Student: The target is a HigA family addiction module antitoxin from unclassified Terasakiella, possibly just one domain of it: MTQDIIRREDLHKIDFSDICDGGTLVPVHPGEIILEDFLKPLDMTPYRLAKELHVPVNRMTAIVNGERAVTVDTGMRLSKFFGTTVEFWLRLQNAYDMSVTKVDLSKITPCNETAIQ

The starting nanobody, numbered sequentially like the target, is: QVQLQESGGGLVQPGGSLRLSCAASGLFFDAYAMGWFRQAPGKEREFVAMITGNGERTDYADSVKGRFTISRDNGKNTVYLQMDSLKPEDTAVYYCAAGVPKRSGDRLTILPKSWGQGTQVTVSS

Folding the sequences together gives this model.
Amino acid sequence: MTQDIIRREDLHKIDFSDICDGGTLVPVHPGEIILEDFLKPLDMTPYRLAKELHVPVNRMTAIVNGERAVTVDTGMRLSKFFGTTVEFWLRLQNAYDMSVTKVDLSKITPCNETAIQ
Amino acid sequence: QVQLQESGGGLVQPGGSLRLSCAASGLFFDAYAMGWFRQAPGKEREFVAMITGNGERTDYADSVKGRFTISRDNGKNTVYLQMDSLKPEDTAVYYCAAGVPKRSGDRLTILPKSWGQGTQVTVSS
């Protein structure tokens, strides 16, 4: 069940609220979407998907297990095979990366402040 | 999960036209195939039309080919069914569905994950 956070944000269109029931969204790796929303309903293994996409089996199993990113190349293959847009897979991966990436920004000075010399 | 809401049903004379709309809420509209099914009284729900998430493939039940057209607007999260040359046998509750494409012989259908509530279409003099 979606919580209606989408009605009030222009920037929240990339949120995947179907994994969260009324609270803080939990980031989901694209591999979980591949497994739960595509493979299981179709009774298809990651092994067979790898063969259909013409990619190494270990790449596909790593993606499904959340250990490896969906690249543009893999996203294009998924979109052709499942009839999705390519952008869907890339948005999922980007959202996941943003949720788990930690960067120390303390040494970076905004450009407008460096001009105050 | 996607939530689906149909609209556009009603009463129409034979030979008339209706356009059904299905608004989707939630995420991933462009990942899912969308389709229409219908159920007449006393009959099982039957496939009518489908369109893939990227819009590149459509398919139809034989009984509606040439008369019905499915389309989608991913910018508005909406799928449409244009129904022309309506016949009394088209009378049914029409359901929007979202899911994954499924090949059945030479036809592409949907394995539904989510359903709308349905909208009544009645074709009668």
């Amino acid at each position: 069940m979606t919580q209606d956070i989408i009605r009030r944000e222009d920037l929240h269109k990339i949120d995947f609220s179907d994994i969260c029931d009324g609270g803080t969204l939990v980031p989901v790796h694209p591999g979980e979407i591949i497994l739960e929303d595509f493979l299981k309903p179709l009774d298809m293994t990651p092994y067979r998907l790898a063969k259909e996409l013409h990619v190494p089996v270990n790449r596909m199993t790593a993606i499904v297990n959340g250990e490896r990113a969906v690249t543009v190349d893999t996203g294009m293959r998924l979109s052709k095979f499942f009839g999705t847009t390519v952008e869907f897979w890339l948005r999922l991966q980007n959202a996941y990366d943003m949720s788990v990436t930690k960067v120390d920004l303390s040494k970076i000075t905004p450009c407008n402040e460096t001009a105050i010399q | 999960q996607v939530q689906l809401q149909e609209s556009g049903g009603g009463l129409v004379q034979p030979g008339g036209s209706l356009r059904l709309s299905c608004a989707a809420s939630g995420l991933f509209f462009d990942a899912y195939a969308m389709g229409w099914f219908r159920q007449a009284p006393g009959k099982e729900r039957e496939f009518v039309a489908m369109i893939t998430g990227n819009g590149e493939r459509t398919d139809y039940a034989d009984s509606v080919k040439g008369r019905f057209t499915i389309s989608r607007d991913n910018g508005k999260n909406t799928v449409y069914l244009q129904m022309d040359s309506l016949k009394p046998e088209d009378t049914a509750v029409y359901y929007c569905a979202a899911g994954v494409p499924k090949r059945s012989g030479d036809r592409l259908t949907i394995l539904p994950k989510s359903w709308g509530q349905g909208t009544q279409v009645t074709v009668s003099s």

Tutor: Every structure and binding outcome we discuss comes from a prediction model, not from measurement.

Student: The first design changes F to P at position 28, in CDR1. What happens?

Tutor: Predicted binding is improved, and this becomes the parent. The binder's F28 lay against target F16, F88 and L92, whereas proline keeps only F88. The pose shifts, bringing binder T52 against target G83 and binder P101 against target F82. That repositioning may outweigh the lost packing.

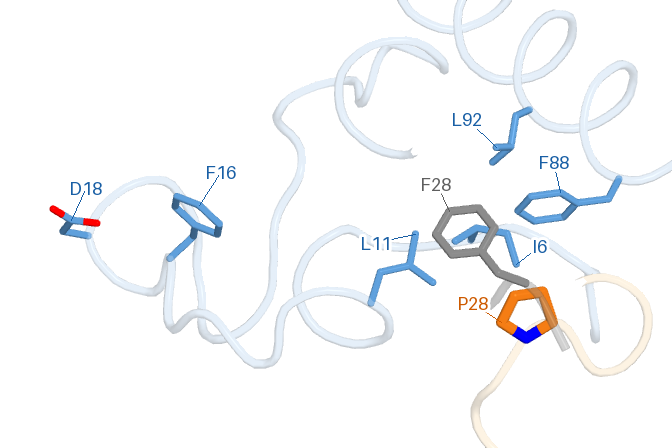
F to P at position 28 near target F16, F88 and L92, with the old side chain gray, the new one orange and target residues blue. Here and below, any dashes link polar atoms that lie close in one sampled model; some don't hold up in repeat predictions, and the text doesn't count them.

Student: What about A to G at position 31, also in CDR1?

Tutor: The calculation favors it, so it is carried forward. Alanine rested on target T84 and F88; glycine only grazes these and F38. The pose moves again: binder P101 loses its packing on target F82, but binder Y32 settles against target D37, F38 and F88. Removing the methyl group plausibly lets the neighboring tyrosine fit closer.

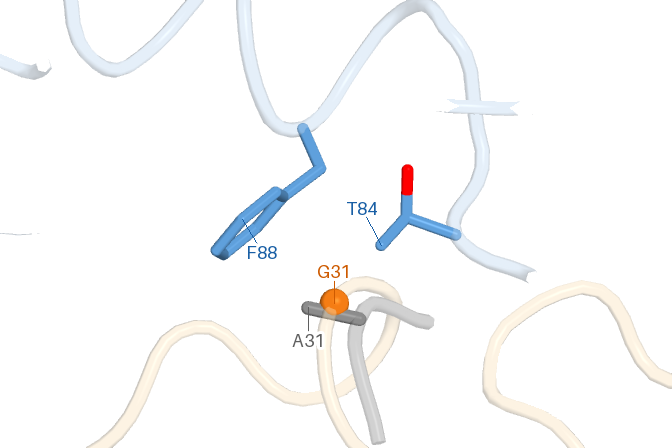
A to G at position 31, beside target T84 and F88.

Student: And E to D at position 56, in CDR2?

Tutor: Predicted binding is essentially unchanged, and the parent stays. Although the pose shifts, neither acidic side chain makes a lasting contact with the target.

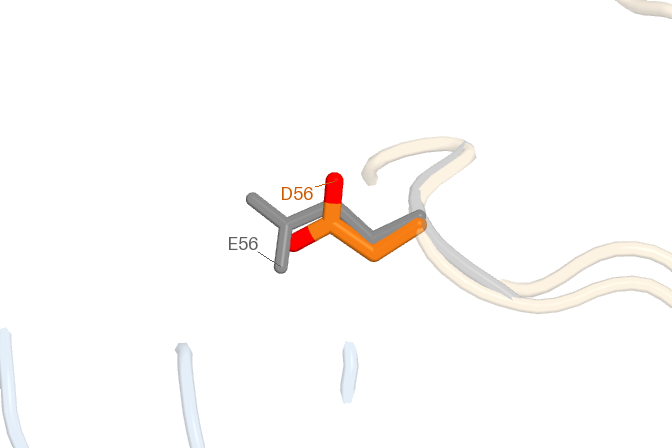
E to D at position 56, with the old binder overlaid on the new pose and no target residue close enough to draw.

Student: Suppose we combine G to Y at position 53, V to L at 100, P to V at 101 and L to K at 111?

Tutor: That is strongly disfavored by the calculation, which finds no reliable pose. In the parent, G53 in CDR2 hydrogen-bonds backbone to backbone with target G83. In CDR3, V100 lies against target F38 and L42, P101 brushes L42 and F82, and L111 rests on P41. Tyrosine might crowd the backbone pairing, and lysine puts charge at a nonpolar contact, but neither can be singled out.

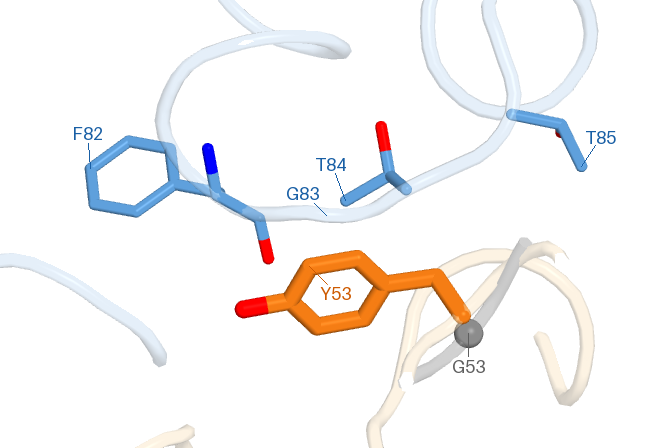
G to Y at position 53, overlaid on the parent's pose near target F82, G83, T84 and T85.

Student: How does L to V at position 111 fare by itself?

Tutor: It gives a better predicted binder, our new parent. Both side chains sit against target P41, so the contacts don't explain the gain.

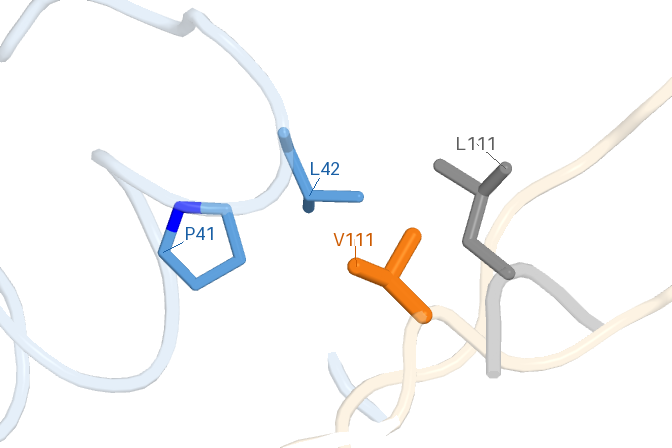
L to V at position 111, beside target P41 and L42.

Student: What about S to T at position 104, in CDR3?

Tutor: It is predicted to be harmless but no real help, so it is not kept. Neither residue touches the target consistently, which probably leaves the extra methyl group little to do.

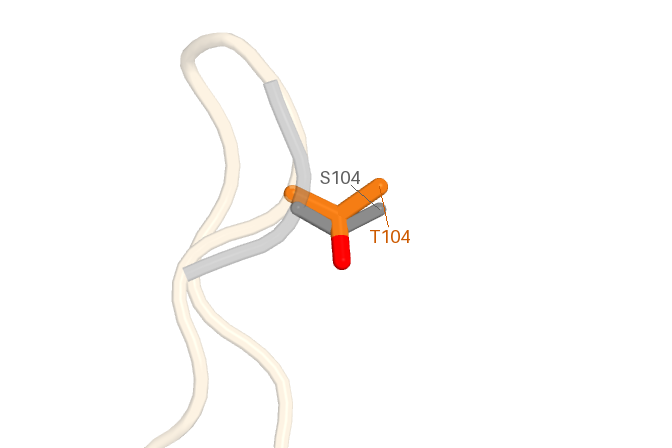
S to T at position 104, with no target residue close enough to draw.

Student: And E to D at position 56 again, now with V111 in place?

Tutor: Predicted binding stays about level, and the parent remains. Long or short, the acid still has no stable partner on the target.

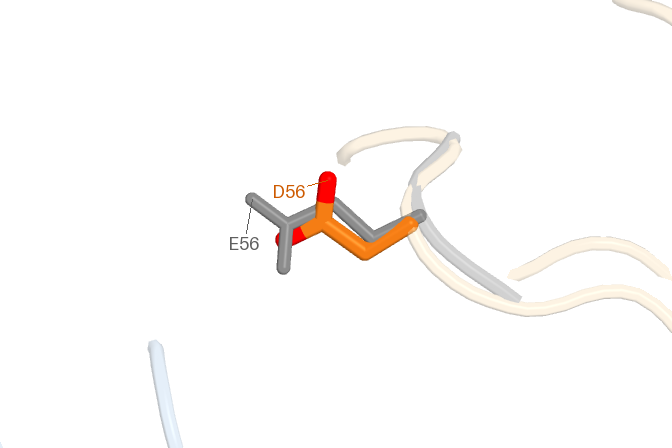
E to D at position 56, with no target residue within drawing range.

Student: Next come P to F at position 28, G to S at 31, V to N at 100 and V to N at 111, together.

Tutor: Predicted binding is greatly reduced, with no dependable placement of the binder. The parent's P28 contacts target F88, and its G31 skims F38, T84 and F88. Its V100 covers target F38, P41 and L42, with V111 also on P41. Polar amides probably suit that hydrophobic patch poorly, though the CDR1 changes could contribute too.

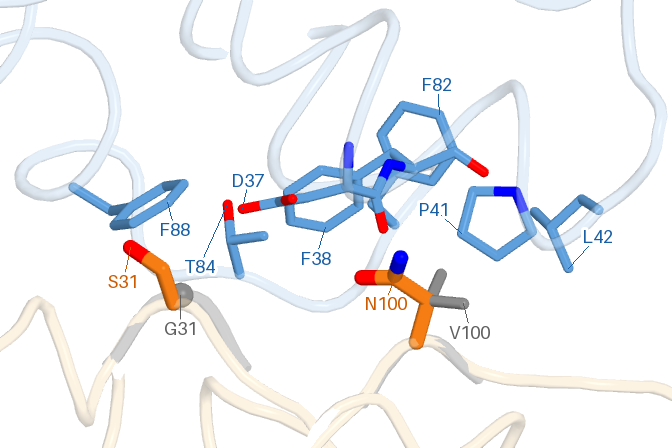
V to N at position 100 and G to S at 31, overlaid on the parent's pose near target D37, F38, P41, L42, T84 and F88.

Student: What does N to G at position 54, in CDR2, do?

Tutor: It makes a poorer predicted binder. Asparagine nestles against target G83, T84 and T85 and hydrogen-bonds to the backbone of T84. Glycine retains only the main-chain bond to G83 that asparagine also makes, suggesting that the side chain adds useful grip.

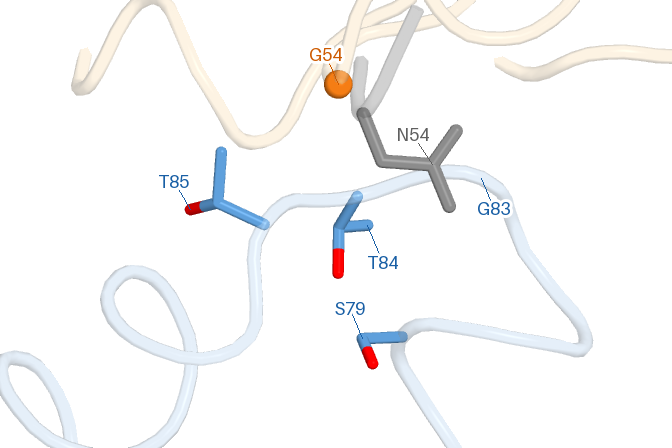
N to G at position 54, near target S79, G83, T84 and T85.

Student: How about G to A at position 31, Y to E at 32, V to M at 100 and K to Q at 113?

Tutor: The combination is predicted to be very harmful, and no trustworthy pose emerges. The parent's Y32 hydrogen-bonds to target D37 and packs against D37, F38 and F88, while its K113 in CDR3 forms a salt bridge with D37. Adding a negative charge near that acid while removing a positive one is a plausible cause. However, alanine also restores the methyl near target T84, and methionine may fit the F38, P41 and L42 patch differently, so the cause stays unresolved.

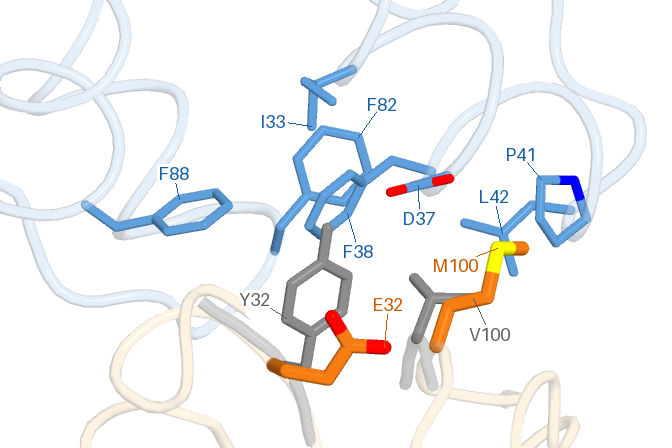
V to M at position 100 and Y to E at 32, overlaid on the parent's pose near target D37, F38, P41, L42 and F88.

Student: What about N to H at position 54?

Tutor: The calculation disfavors it. Histidine keeps the main-chain bond to target G83 and touches T84 and T85, but loses the packing on G83 and the hydrogen bond to T84's backbone. Being polar is apparently not enough.

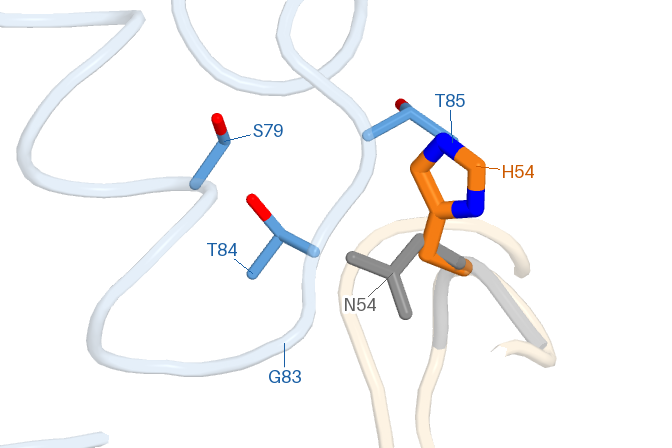
N to H at position 54, near target G83, T84 and T85.

Student: And N to L at position 54?

Tutor: Predicted binding is sharply reduced, and the model cannot place the binder with confidence. Leucine resembles asparagine in shape, but its side chain cannot hydrogen-bond to target T84. Taken with glycine and histidine, this suggests the loop wants a compact amide, and tolerates nonpolar bulk worse than an empty space.

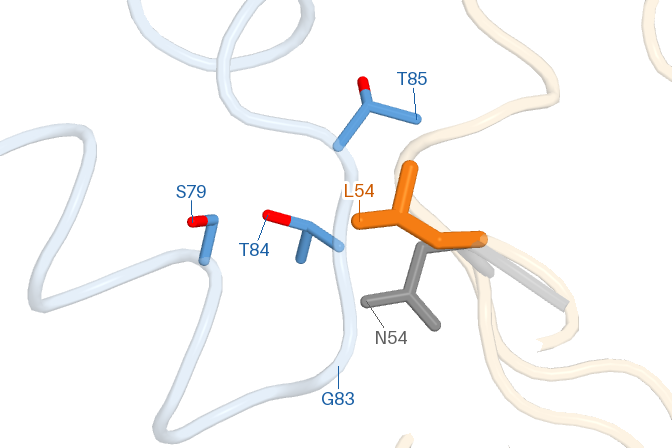
N to L at position 54, overlaid on the parent's pose near target G83, T84 and T85.

Student: What happens with D to I at position 30, in CDR1?

Tutor: It yields a much poorer predicted binder. Aspartate forms a salt bridge with target R91 and holds T85 through packing and both backbone and side-chain hydrogen bonds. Isoleucine keeps a backbone bond to T85 and leans on target E87 and F88. That packing seems a poor substitute for the polar network.

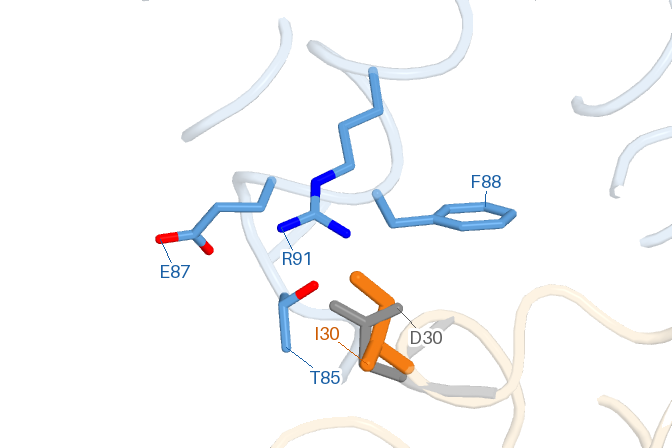
D to I at position 30, with the old binder overlaid on the new pose near target T85, E87, F88 and R91.

Student: And D to G at position 30?

Tutor: This is predicted to be harmful, though less so than isoleucine. The pose shifts, and only the backbone pairing with target T85 survives. Both replacements give up the R91 salt bridge, which points to the carboxylate's value.

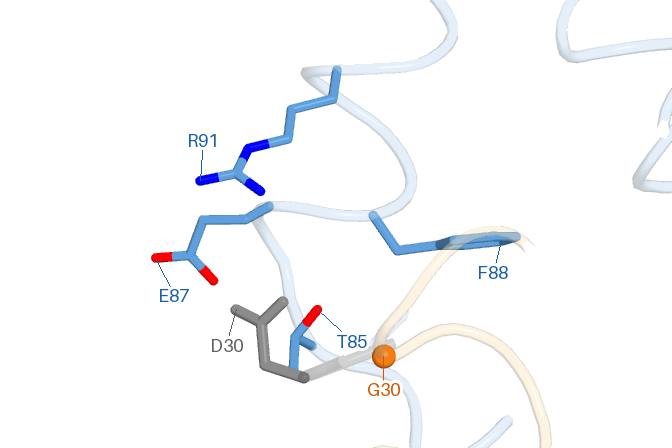
D to G at position 30, near target T85, E87, F88 and R91.

Student: What about Y to K at position 32?

Tutor: The calculation disfavors it heavily. Lysine forms a salt bridge with target D37, but gives up tyrosine's packing against D37, F38 and F88. Complementary charge apparently cannot replace a ring that covers aromatic neighbors while its hydroxyl reaches the acid.

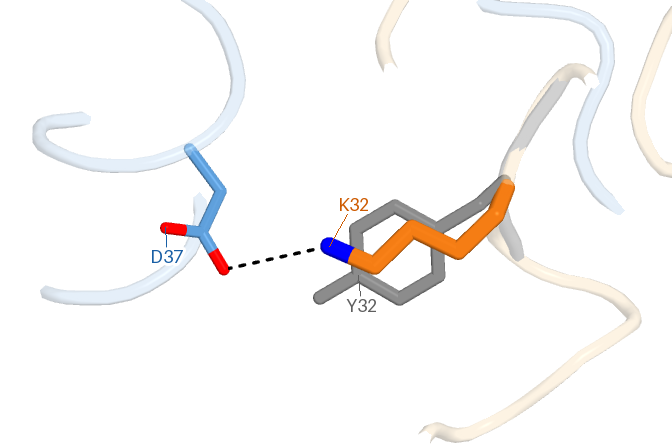
Y to K at position 32, with the old binder overlaid on the new pose beside target D37.

Student: Now take P to H at position 28, R to N at 57, S to T at 104 and T to G at 109.

Tutor: Predicted binding is improved, and all of these are carried forward. Proline touched only target F88; histidine lies against F88, R91 and L92 and hydrogen-bonds to R91, something the original phenylalanine ring could not do. Binder positions 57 in CDR2, and 104 and 109 in CDR3, make no persistent target contact before or after. Histidine is therefore the likeliest contributor, but no design isolates it.

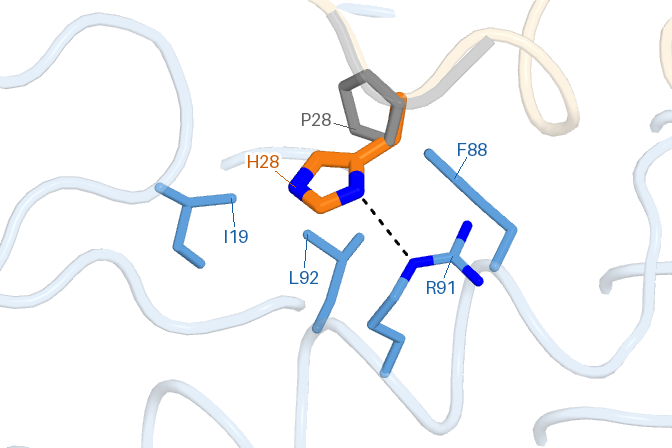
P to H at position 28, near target I19, F88, R91 and L92.

Student: Which design is best overall?

Tutor: That last one, a far better predicted binder than the start, with a confidently modelled interface: QVQLQESGGGLVQPGGSLRLSCAASGLHFDGYAMGWFRQAPGKEREFVAMITGNGENTDYADSVKGRFTISRDNGKNTVYLQMDSLKPEDTAVYYCAAGVPKRTGDRLGIVPKSWGQGTQVTVSS

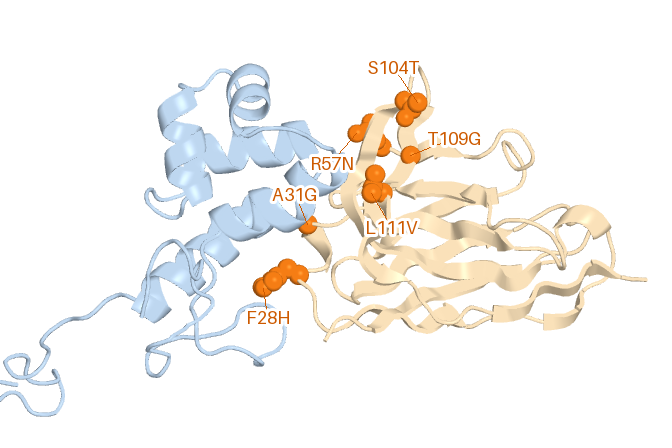
The final complex, with the target pale blue, the binder pale orange and side chains that differ from the start as orange spheres.

Student: So what does this target want from a binder?

Tutor: The predictions favor precise polar contacts along the target's G83 to T85 loop. Binder G53 and N54 pair with the backbone of G83, N54's amide reaches T84, and D30's carboxylate links T85 and R91.

Around target F88, they favor glycine over alanine at binder position 31, and tyrosine at 32 to span target D37, F38 and F88, with binder K113 countering D37's charge. At binder position 28, a ring that both packs and hydrogen-bonds looks useful.

On the target's F38, P41 and L42 patch, the favored design uses compact hydrophobic residues, V100 and V111, with binder K102 also against L42. Position 100 is never changed alone, so its preference is less certain.

The predictions argue against removing the side chains at binder positions 30 and 54, making them hydrophobic, or trading Y32's ring for a charge. Conservative changes at 56 and 104, away from the target, offer little.